Biochemist: The target is a Myb-like domain-containing protein from Entamoeba: MSAFTKWTTSELLVLFEAIQYCQRTNQDDWEYVSDLVKRTMSETGMTMNEKYNKYGCASQYNEFEIQYRELATDKSIVDFAVNFLREKRVAELEKEIREREAHINELKSHLA

The starting nanobody, numbered sequentially along its chain, is: QGQLVESGGGLVQPGGSLRLSCADAGDPIIFRLMAWYRQAPGKERELVARISSLGTLTYADFVKGRFTISRDNAKSTLYLQMNSLKPEDTAMYYCARSKRSSSTDESNLYWGQGTRVTVSA

Here is the predicted structure of the unmutated complex.
Amino acid sequence: MSAFTKWTTSELLVLFEAIQYCQRTNQDDWEYVSDLVKRTMSETGMTMNEKYNKYGCASQYNEFEIQYRELATDKSIVDFAVNFLREKRVAELEKEIREREAHINELKSHLA
Amino acid sequence: QGQLVESGGGLVQPGGSLRLSCADAGDPIIFRLMAWYRQAPGKERELVARISSLGTLTYADFVKGRFTISRDNAKSTLYLQMNSLKPEDTAMYYCARSKRSSSTDESNLYWGQGTRVTVSA
Repeated sequence: MSAFTKWTTSELLVLFEAIQYCQRTNQDDWEYVSDLVKRTMSETGMTMNEKYNKYGCASQYNEFEIQYRELATDKSIVDFAVNFLREKRVAELEKEIREREAHINELKSHLA
Repeated sequence: QGQLVESGGGLVQPGGSLRLSCADAGDPIIFRLMAWYRQAPGKERELVARISSLGTLTYADFVKGRFTISRDNAKSTLYLQMNSLKPEDTAMYYCARSKRSSSTDESNLYWGQGTRVTVSA
């Protein structure tokens, strides 16, 4: 099936960090961005997915720019995105930690 | 195939505005470096504004905030919004697109036929 699945916060962060790197190193090419994303996913054990090709990468960039262009104001949308997604990911992890701690405490309360 | 068609030029009074459009029937423009150049009579062609495939914007110094380059990837269309026009802006305006999907090679551009902008009272 050809429909792209939704990108997680972690996947979007990888994407925008790859874009930022390519901009800063003057490798301004969606093929290079896609290659970096694919390598990162492979190195972290993620299943390779068609959405990580240059078309999927560019589509996600375009969707983010449309949604957040005005909020980024005169700043680079890519720099804005990296910071925004880092903060979002931290918040997600903090929530997961709190939920796991609550679950552990519930389990401990039943050990008698 | 990938033919650039400019429109939106015309005669306008000083201080006026025009919006130039450049449609590309070829590859999706998100993968290309796109630019506007201009050439006034007796002068060399010069960059006005450029947008890279990853969205990096460059404006010539003479623009001084008066022009804005943008693109609509769904329509494969590049725009140049020109405000506060001056007689010095009178020129043929050309749309340009990189020949390769790589966005860093400005030496290999496809050119449109141009649209004339005349700013006079």

Structural biologist: Every structure and binding outcome here is a computed prediction rather than a measurement.

Biochemist: The first trial is T56V. The binder's Thr56, in CDR2, only grazes target Gln23 and Asp28. Would this hurt the binder's grip?

Structural biologist: No, predicted binding improves greatly, making this the baseline. Valine packs against Gln23, so a methyl probably suits this spot better than a hydroxyl. Binder Ser53 gains a backbone hydrogen bond to Asp28, while binder Ser103 loses its bonds there.

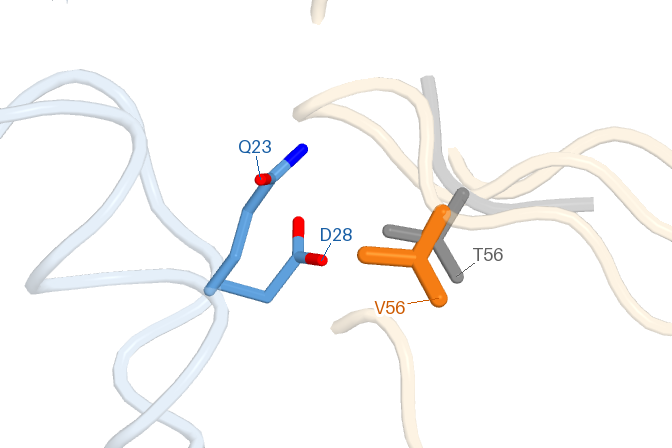
T56V, with the old side chain gray, the new one orange, and target Gln23 and Asp28 blue. Here and below, any dashes link polar atoms that lie close in one sampled model; the text goes by what most predictions agree on, which may be fewer bonds.

Biochemist: S53F replaces a CDR2 serine whose backbone bonds to target Asp28 and Trp30, and whose hydroxyl bonds to Trp30. Does it at least match the baseline?

Structural biologist: No, it is predicted to fall far short. Those backbone bonds survive, but binder Ile30 loses target Trp30 and Ala58, suggesting that the bulky ring displaces CDR1.

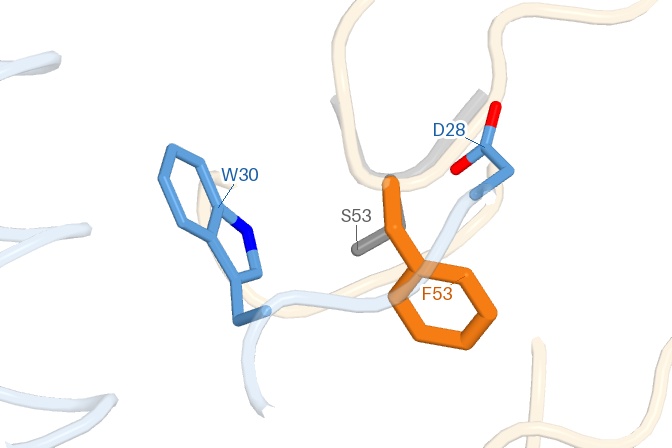
S53F beside target Asp28 and Trp30.

Biochemist: How does S53A/S98D/R100K fare? It changes that serine and two CDR3 residues without lasting target contacts.

Structural biologist: Worse, by prediction. Alanine keeps the backbone bonds but lacks the hydroxyl, and binder Ile30 stops packing against target Trp30. No single replacement can be blamed.

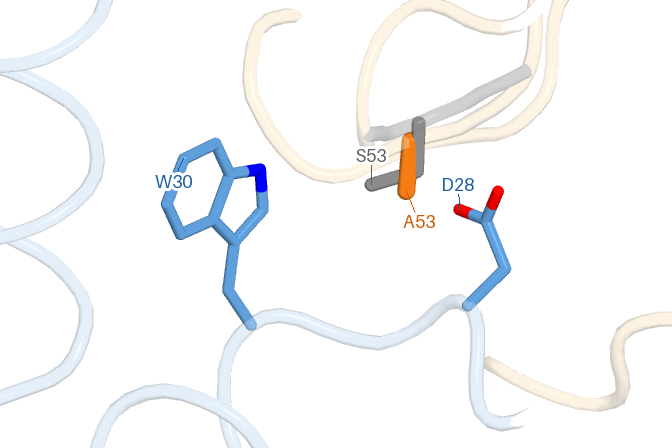
S53A beside target Asp28 and Trp30.

Biochemist: Would L33S/S53G/V56I be worth keeping? Besides Ser53, it changes the binder's Leu33, a CDR1 residue with no stable contact, and Val56, which rests on target Gln23.

Structural biologist: No, predicted binding declines sharply. Isoleucine still meets Gln23, but binder Leu54 stops packing there, and glycine loses the backbone bond to target Asp28. Added loop flexibility may contribute.

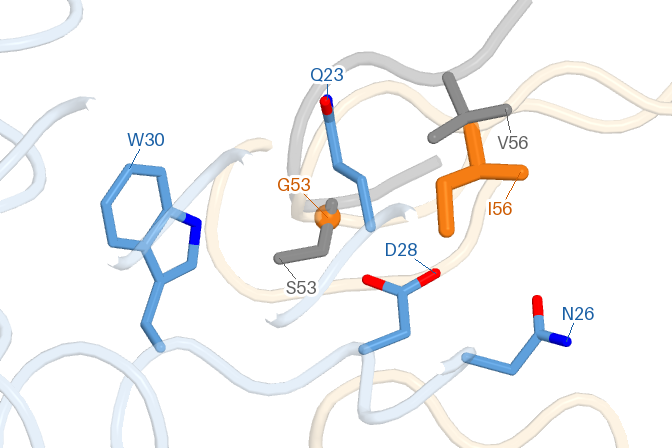
S53G/V56I with target Gln23, Asn26, Asp28 and Trp30.

Biochemist: In CDR2, Ser52 hydrogen-bonds to target Asp28, and Leu54 nestles among target Cys22, Gln23, Asp28, Trp30 and Val33. Would you expect S52N/L54N to loosen the hold?

Structural biologist: Yes, I would expect it to loosen greatly. No reliable binding arrangement emerges. A polar amide may suit leucine's largely nonpolar pocket poorly, though either replacement could be responsible.

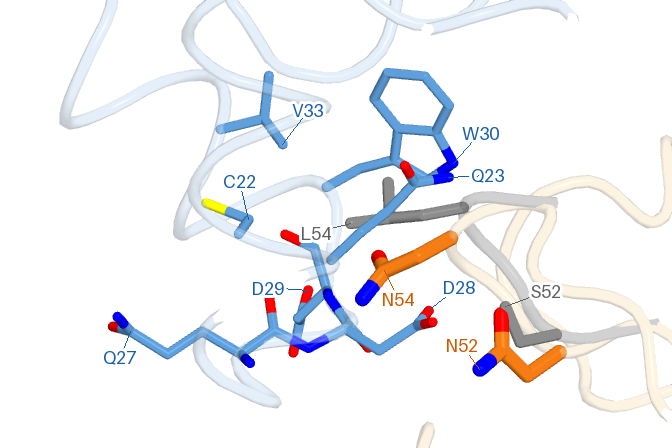
S52N/L54N laid onto the baseline pose, with target residues including Gln23, Asp28, Trp30 and Val33.

Biochemist: The binder's Ile30, in CDR1, lies against target Trp30, Ala58 and Tyr61, its backbone bonding to that tryptophan. Does I30W improve, impair or maintain binding?

Structural biologist: It severely impairs predicted binding. The new ring meets target Ala58 and Asn62 but loses target Trp30, and binder Phe31 loses target Lys54. It is probably too large for isoleucine's place.

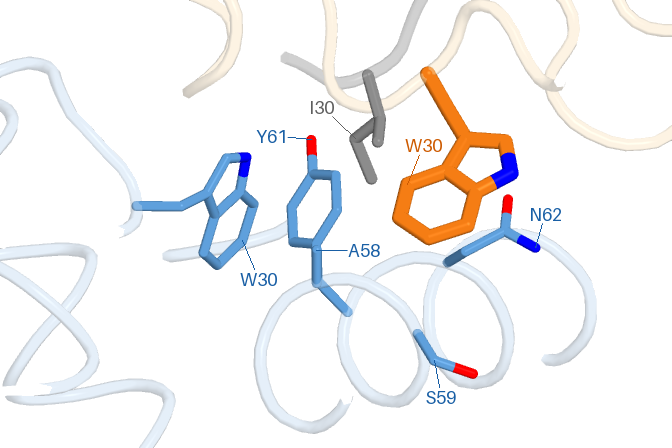
I30W with target Trp30, Ala58, Ser59, Tyr61 and Asn62.

Biochemist: Would F31Y/L54Y hurt the grip? It changes the pocket leucine and CDR1's Phe31, which contacts target Trp30, Lys54, Tyr55 and Ala58.

Structural biologist: Yes, modelled binding is much weaker, and the binder's placement becomes uncertain. Burying new hydroxyls or crowding the pocket could explain it.

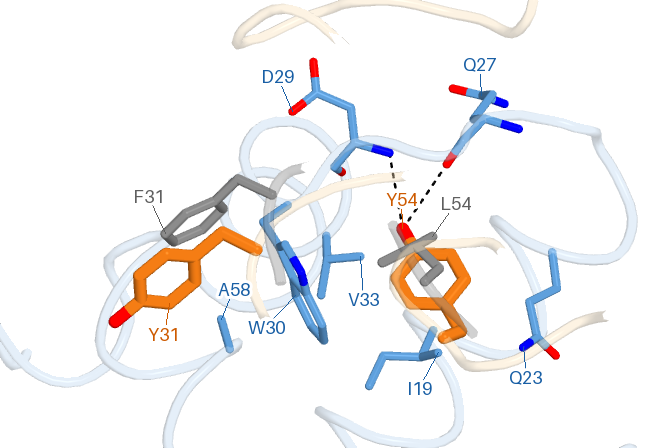
F31Y/L54Y with target residues including Ile19, Trp30, Val33 and Ala58.

Biochemist: L54W changes the pocket leucine alone. I need something at least as good as the baseline. Does it clear that bar?

Structural biologist: No, the prediction puts it far below, with no dependable pose. The pocket likely cannot accommodate so large a ring.

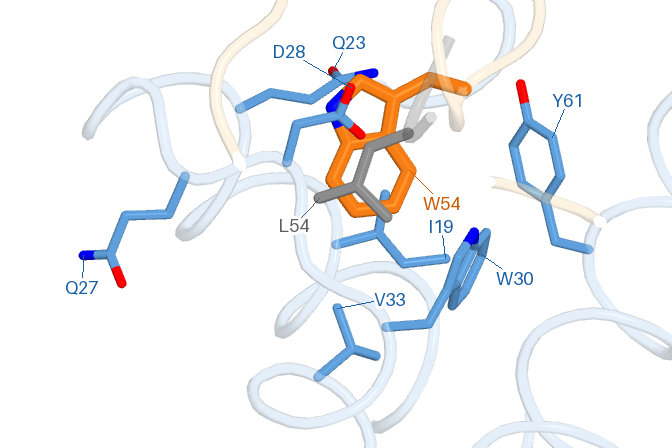
L54W with target residues including Gln23, Trp30, Val33 and Tyr61.

Biochemist: S53G/G55F removes the hydroxyl bonding to target Trp30 and replaces a CDR2 glycine that brushes target Gln23 and Tyr61. How does it fare?

Structural biologist: Far worse in the prediction, which finds no convincing placement. Glycine permits unusual backbone angles, so moving it may reshape the loop.

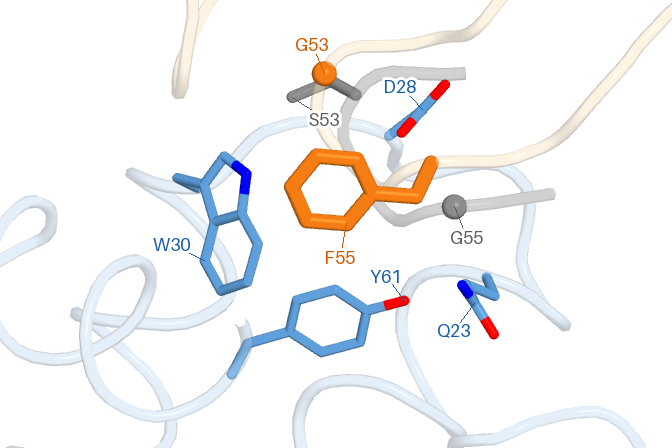
S53G/G55F with target Gln23, Asp28, Trp30 and Tyr61.

Biochemist: P28E/S53A removes that same hydroxyl and a CDR1 proline with no persistent contact. Is it worth adopting?

Structural biologist: Yes, predicted binding improves, and it becomes the baseline. Alanine keeps the backbone bonds to target Asp28 and Trp30, while glutamate just reaches target Tyr55. These contacts do little to explain the gain.

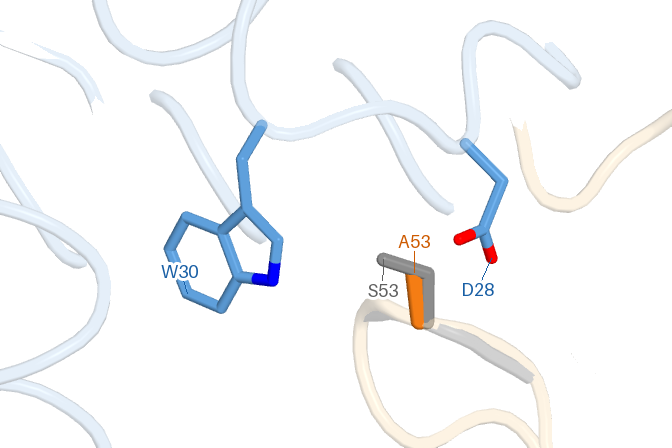
S53A with target Asp28 and Trp30.

Biochemist: Would E28M/R100K/L109F loosen the hold? That glutamate skims target Tyr55, while CDR3's Arg100 and Leu109 make no regular contact.

Structural biologist: No, the computed hold tightens, and all three enter the baseline. Methionine packs against Tyr55, and binder Ser102 gains a hydrogen bond to target Asp28. Lysine and phenylalanine form no lasting contacts. Nonpolar packing on the tyrosine ring plausibly helps, but its effect is not isolated.

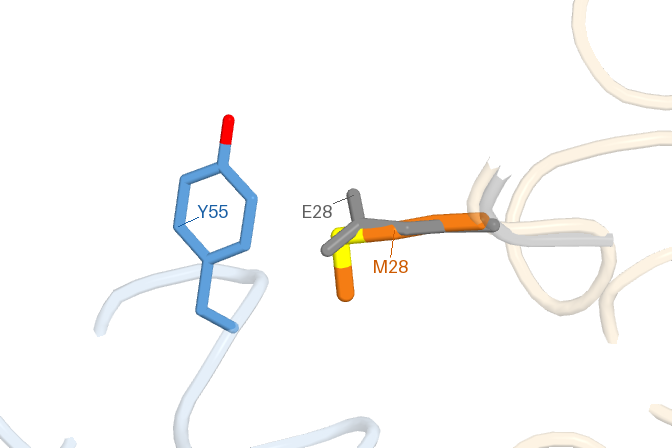
E28M beside target Tyr55.

Biochemist: The binder's Ser52, Ser101 and Ser102 all hydrogen-bond to target Asp28, and Ser101 also touches target Asp29. What is your estimate for S52R/S101K/S102D?

Structural biologist: It is predicted to impair binding. Arginine forms a salt bridge with Asp28 and lysine with Asp29, but the new aspartate puts negative charge beside Asp28, and binder Ala53 and Leu54 lose their backbone bonds there. Those costs seem to outweigh the bridges.

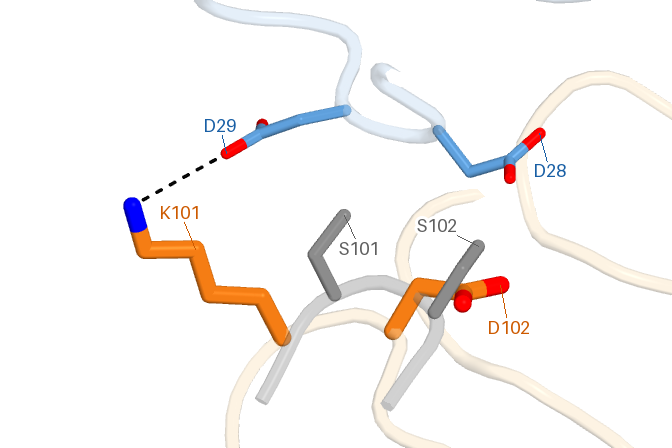
S101K/S102D with target Asp28 and Asp29.

Biochemist: Would I30P/S52D hurt the grip? Binder Ile30 now contacts target Trp30 and Ala58, and binder Ser52 bonds to target Asp28.

Structural biologist: Yes, predicted binding weakens greatly, leaving no trustworthy pose. Proline cannot donate a backbone hydrogen bond, and aspartate may repel Asp28; either could matter.

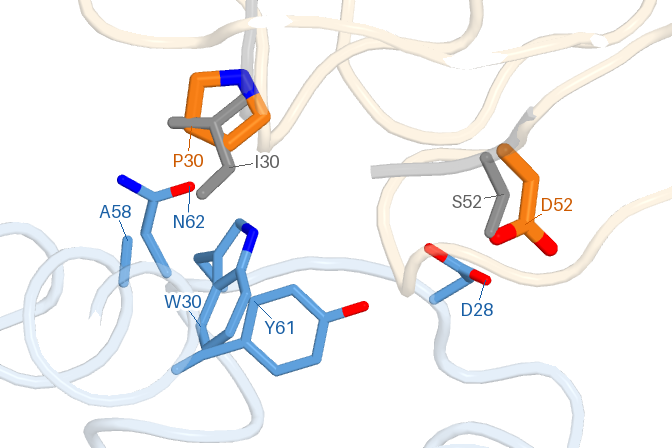
I30P/S52D laid onto the baseline pose, with target residues including Asp28, Trp30 and Ala58.

Biochemist: A53S/V56T/S102N alters binder residues contacting target Gln23, Asp28 and Trp30. Does it measure up to the baseline?

Structural biologist: No, it falls far short in the prediction. Threonine hydrogen-bonds to Gln23 in place of valine's packing. Serine gains a bond to Asp28's side chain, asparagine loses that bond, and binder Met28 leaves target Tyr55. Lost packing may outweigh new polar contacts, consistent with the first trial.

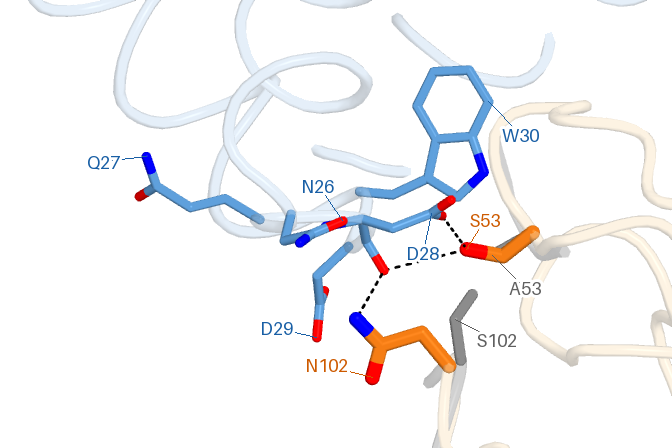
A53S/S102N with target residues including Asp28, Asp29 and Trp30.

Biochemist: How does F31E/A53W/L54I fare? All three original residues contact target Trp30.

Structural biologist: Far worse, by prediction, with no clear docking position. Charge on a nonpolar patch, bulk in CDR2 and altered branching in the pocket are all possible causes.

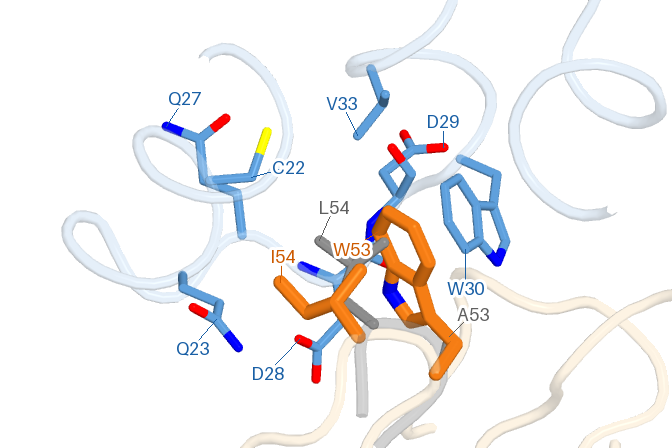
A53W/L54I with target residues including Gln23, Asp28, Trp30 and Val33.

Biochemist: V56H replaces the valine resting on target Gln23. Would it be worth keeping?

Structural biologist: No, computed binding declines. Histidine only skims target Gln23 and Asp28. Binder Leu54 gains contact with target Ile19, but that apparently cannot replace valine's fit.

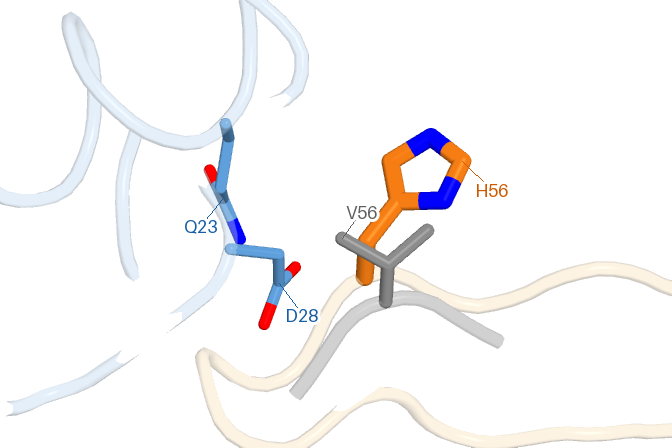
V56H beside target Gln23 and Asp28.

Biochemist: Would L54I/S102R loosen the hold? It changes the pocket leucine and a CDR3 serine bonded to target Asp28.

Structural biologist: Yes, the modelled hold loosens greatly. Isoleucine touches target Asp29 and loses target Val33, while arginine lies against Asp28 without serine's hydrogen bonds. Binder Asn73 also loses its bond to target Asn62. Both replacements may contribute.

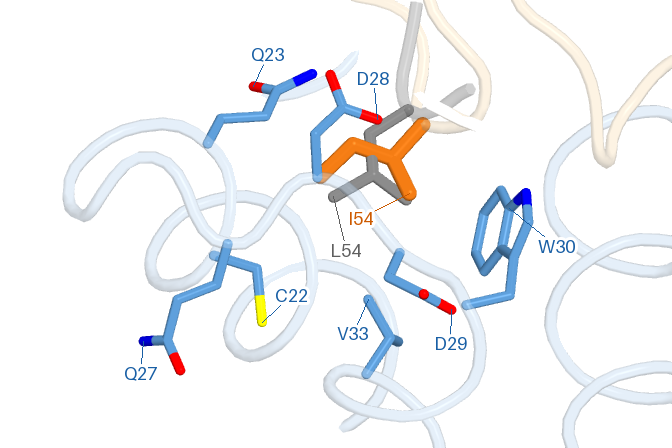
L54I with target residues including Cys22, Asp29, Trp30 and Val33.

Biochemist: Which design comes out best?

Structural biologist: The one carrying P28M/S53A/T56V/R100K/L109F, predicted to bind far better than the start, with a confidently modelled interface: QGQLVESGGGLVQPGGSLRLSCADAGDMIIFRLMAWYRQAPGKERELVARISALGVLTYADFVKGRFTISRDNAKSTLYLQMNSLKPEDTAMYYCARSKKSSSTDESNFYWGQGTRVTVSA

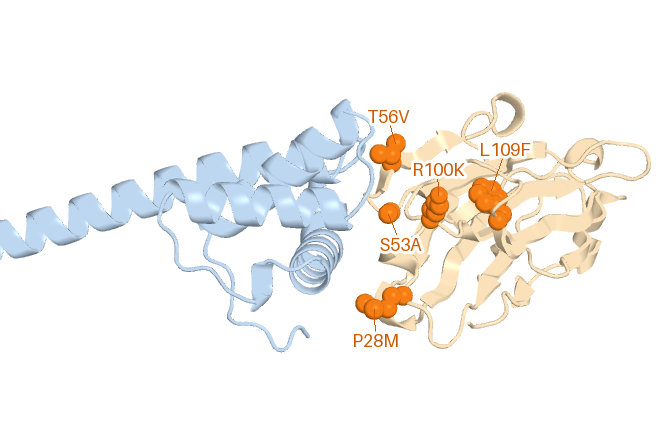
The final complex, with the target pale blue, the binder pale orange and side chains differing from the start as orange spheres.

Biochemist: What does this target want from a binder?

Structural biologist: The predictions favor closely fitted nonpolar side chains around target Trp30. On the binder, that means Leu54 in the pocket reaching target Val33, with Ile30 and Phe31 against target Ala58. Binder Val56 adds packing on target Gln23, and binder Met28 on target Tyr55.

Around target Asp28, they favor small, neutral hydrogen-bonding partners: the binder's Ser52, Ser101 and Ser102, plus the backbone of Ala53 and Leu54. Framework Asn73 supplies a bond to target Asn62.

They disfavor large rings at binder positions 30, 53 and 54, and threonine or histidine at 56. Acidic residues near target Asp28 and shifted glycines in CDR2 also look risky, although those appear only alongside other replacements.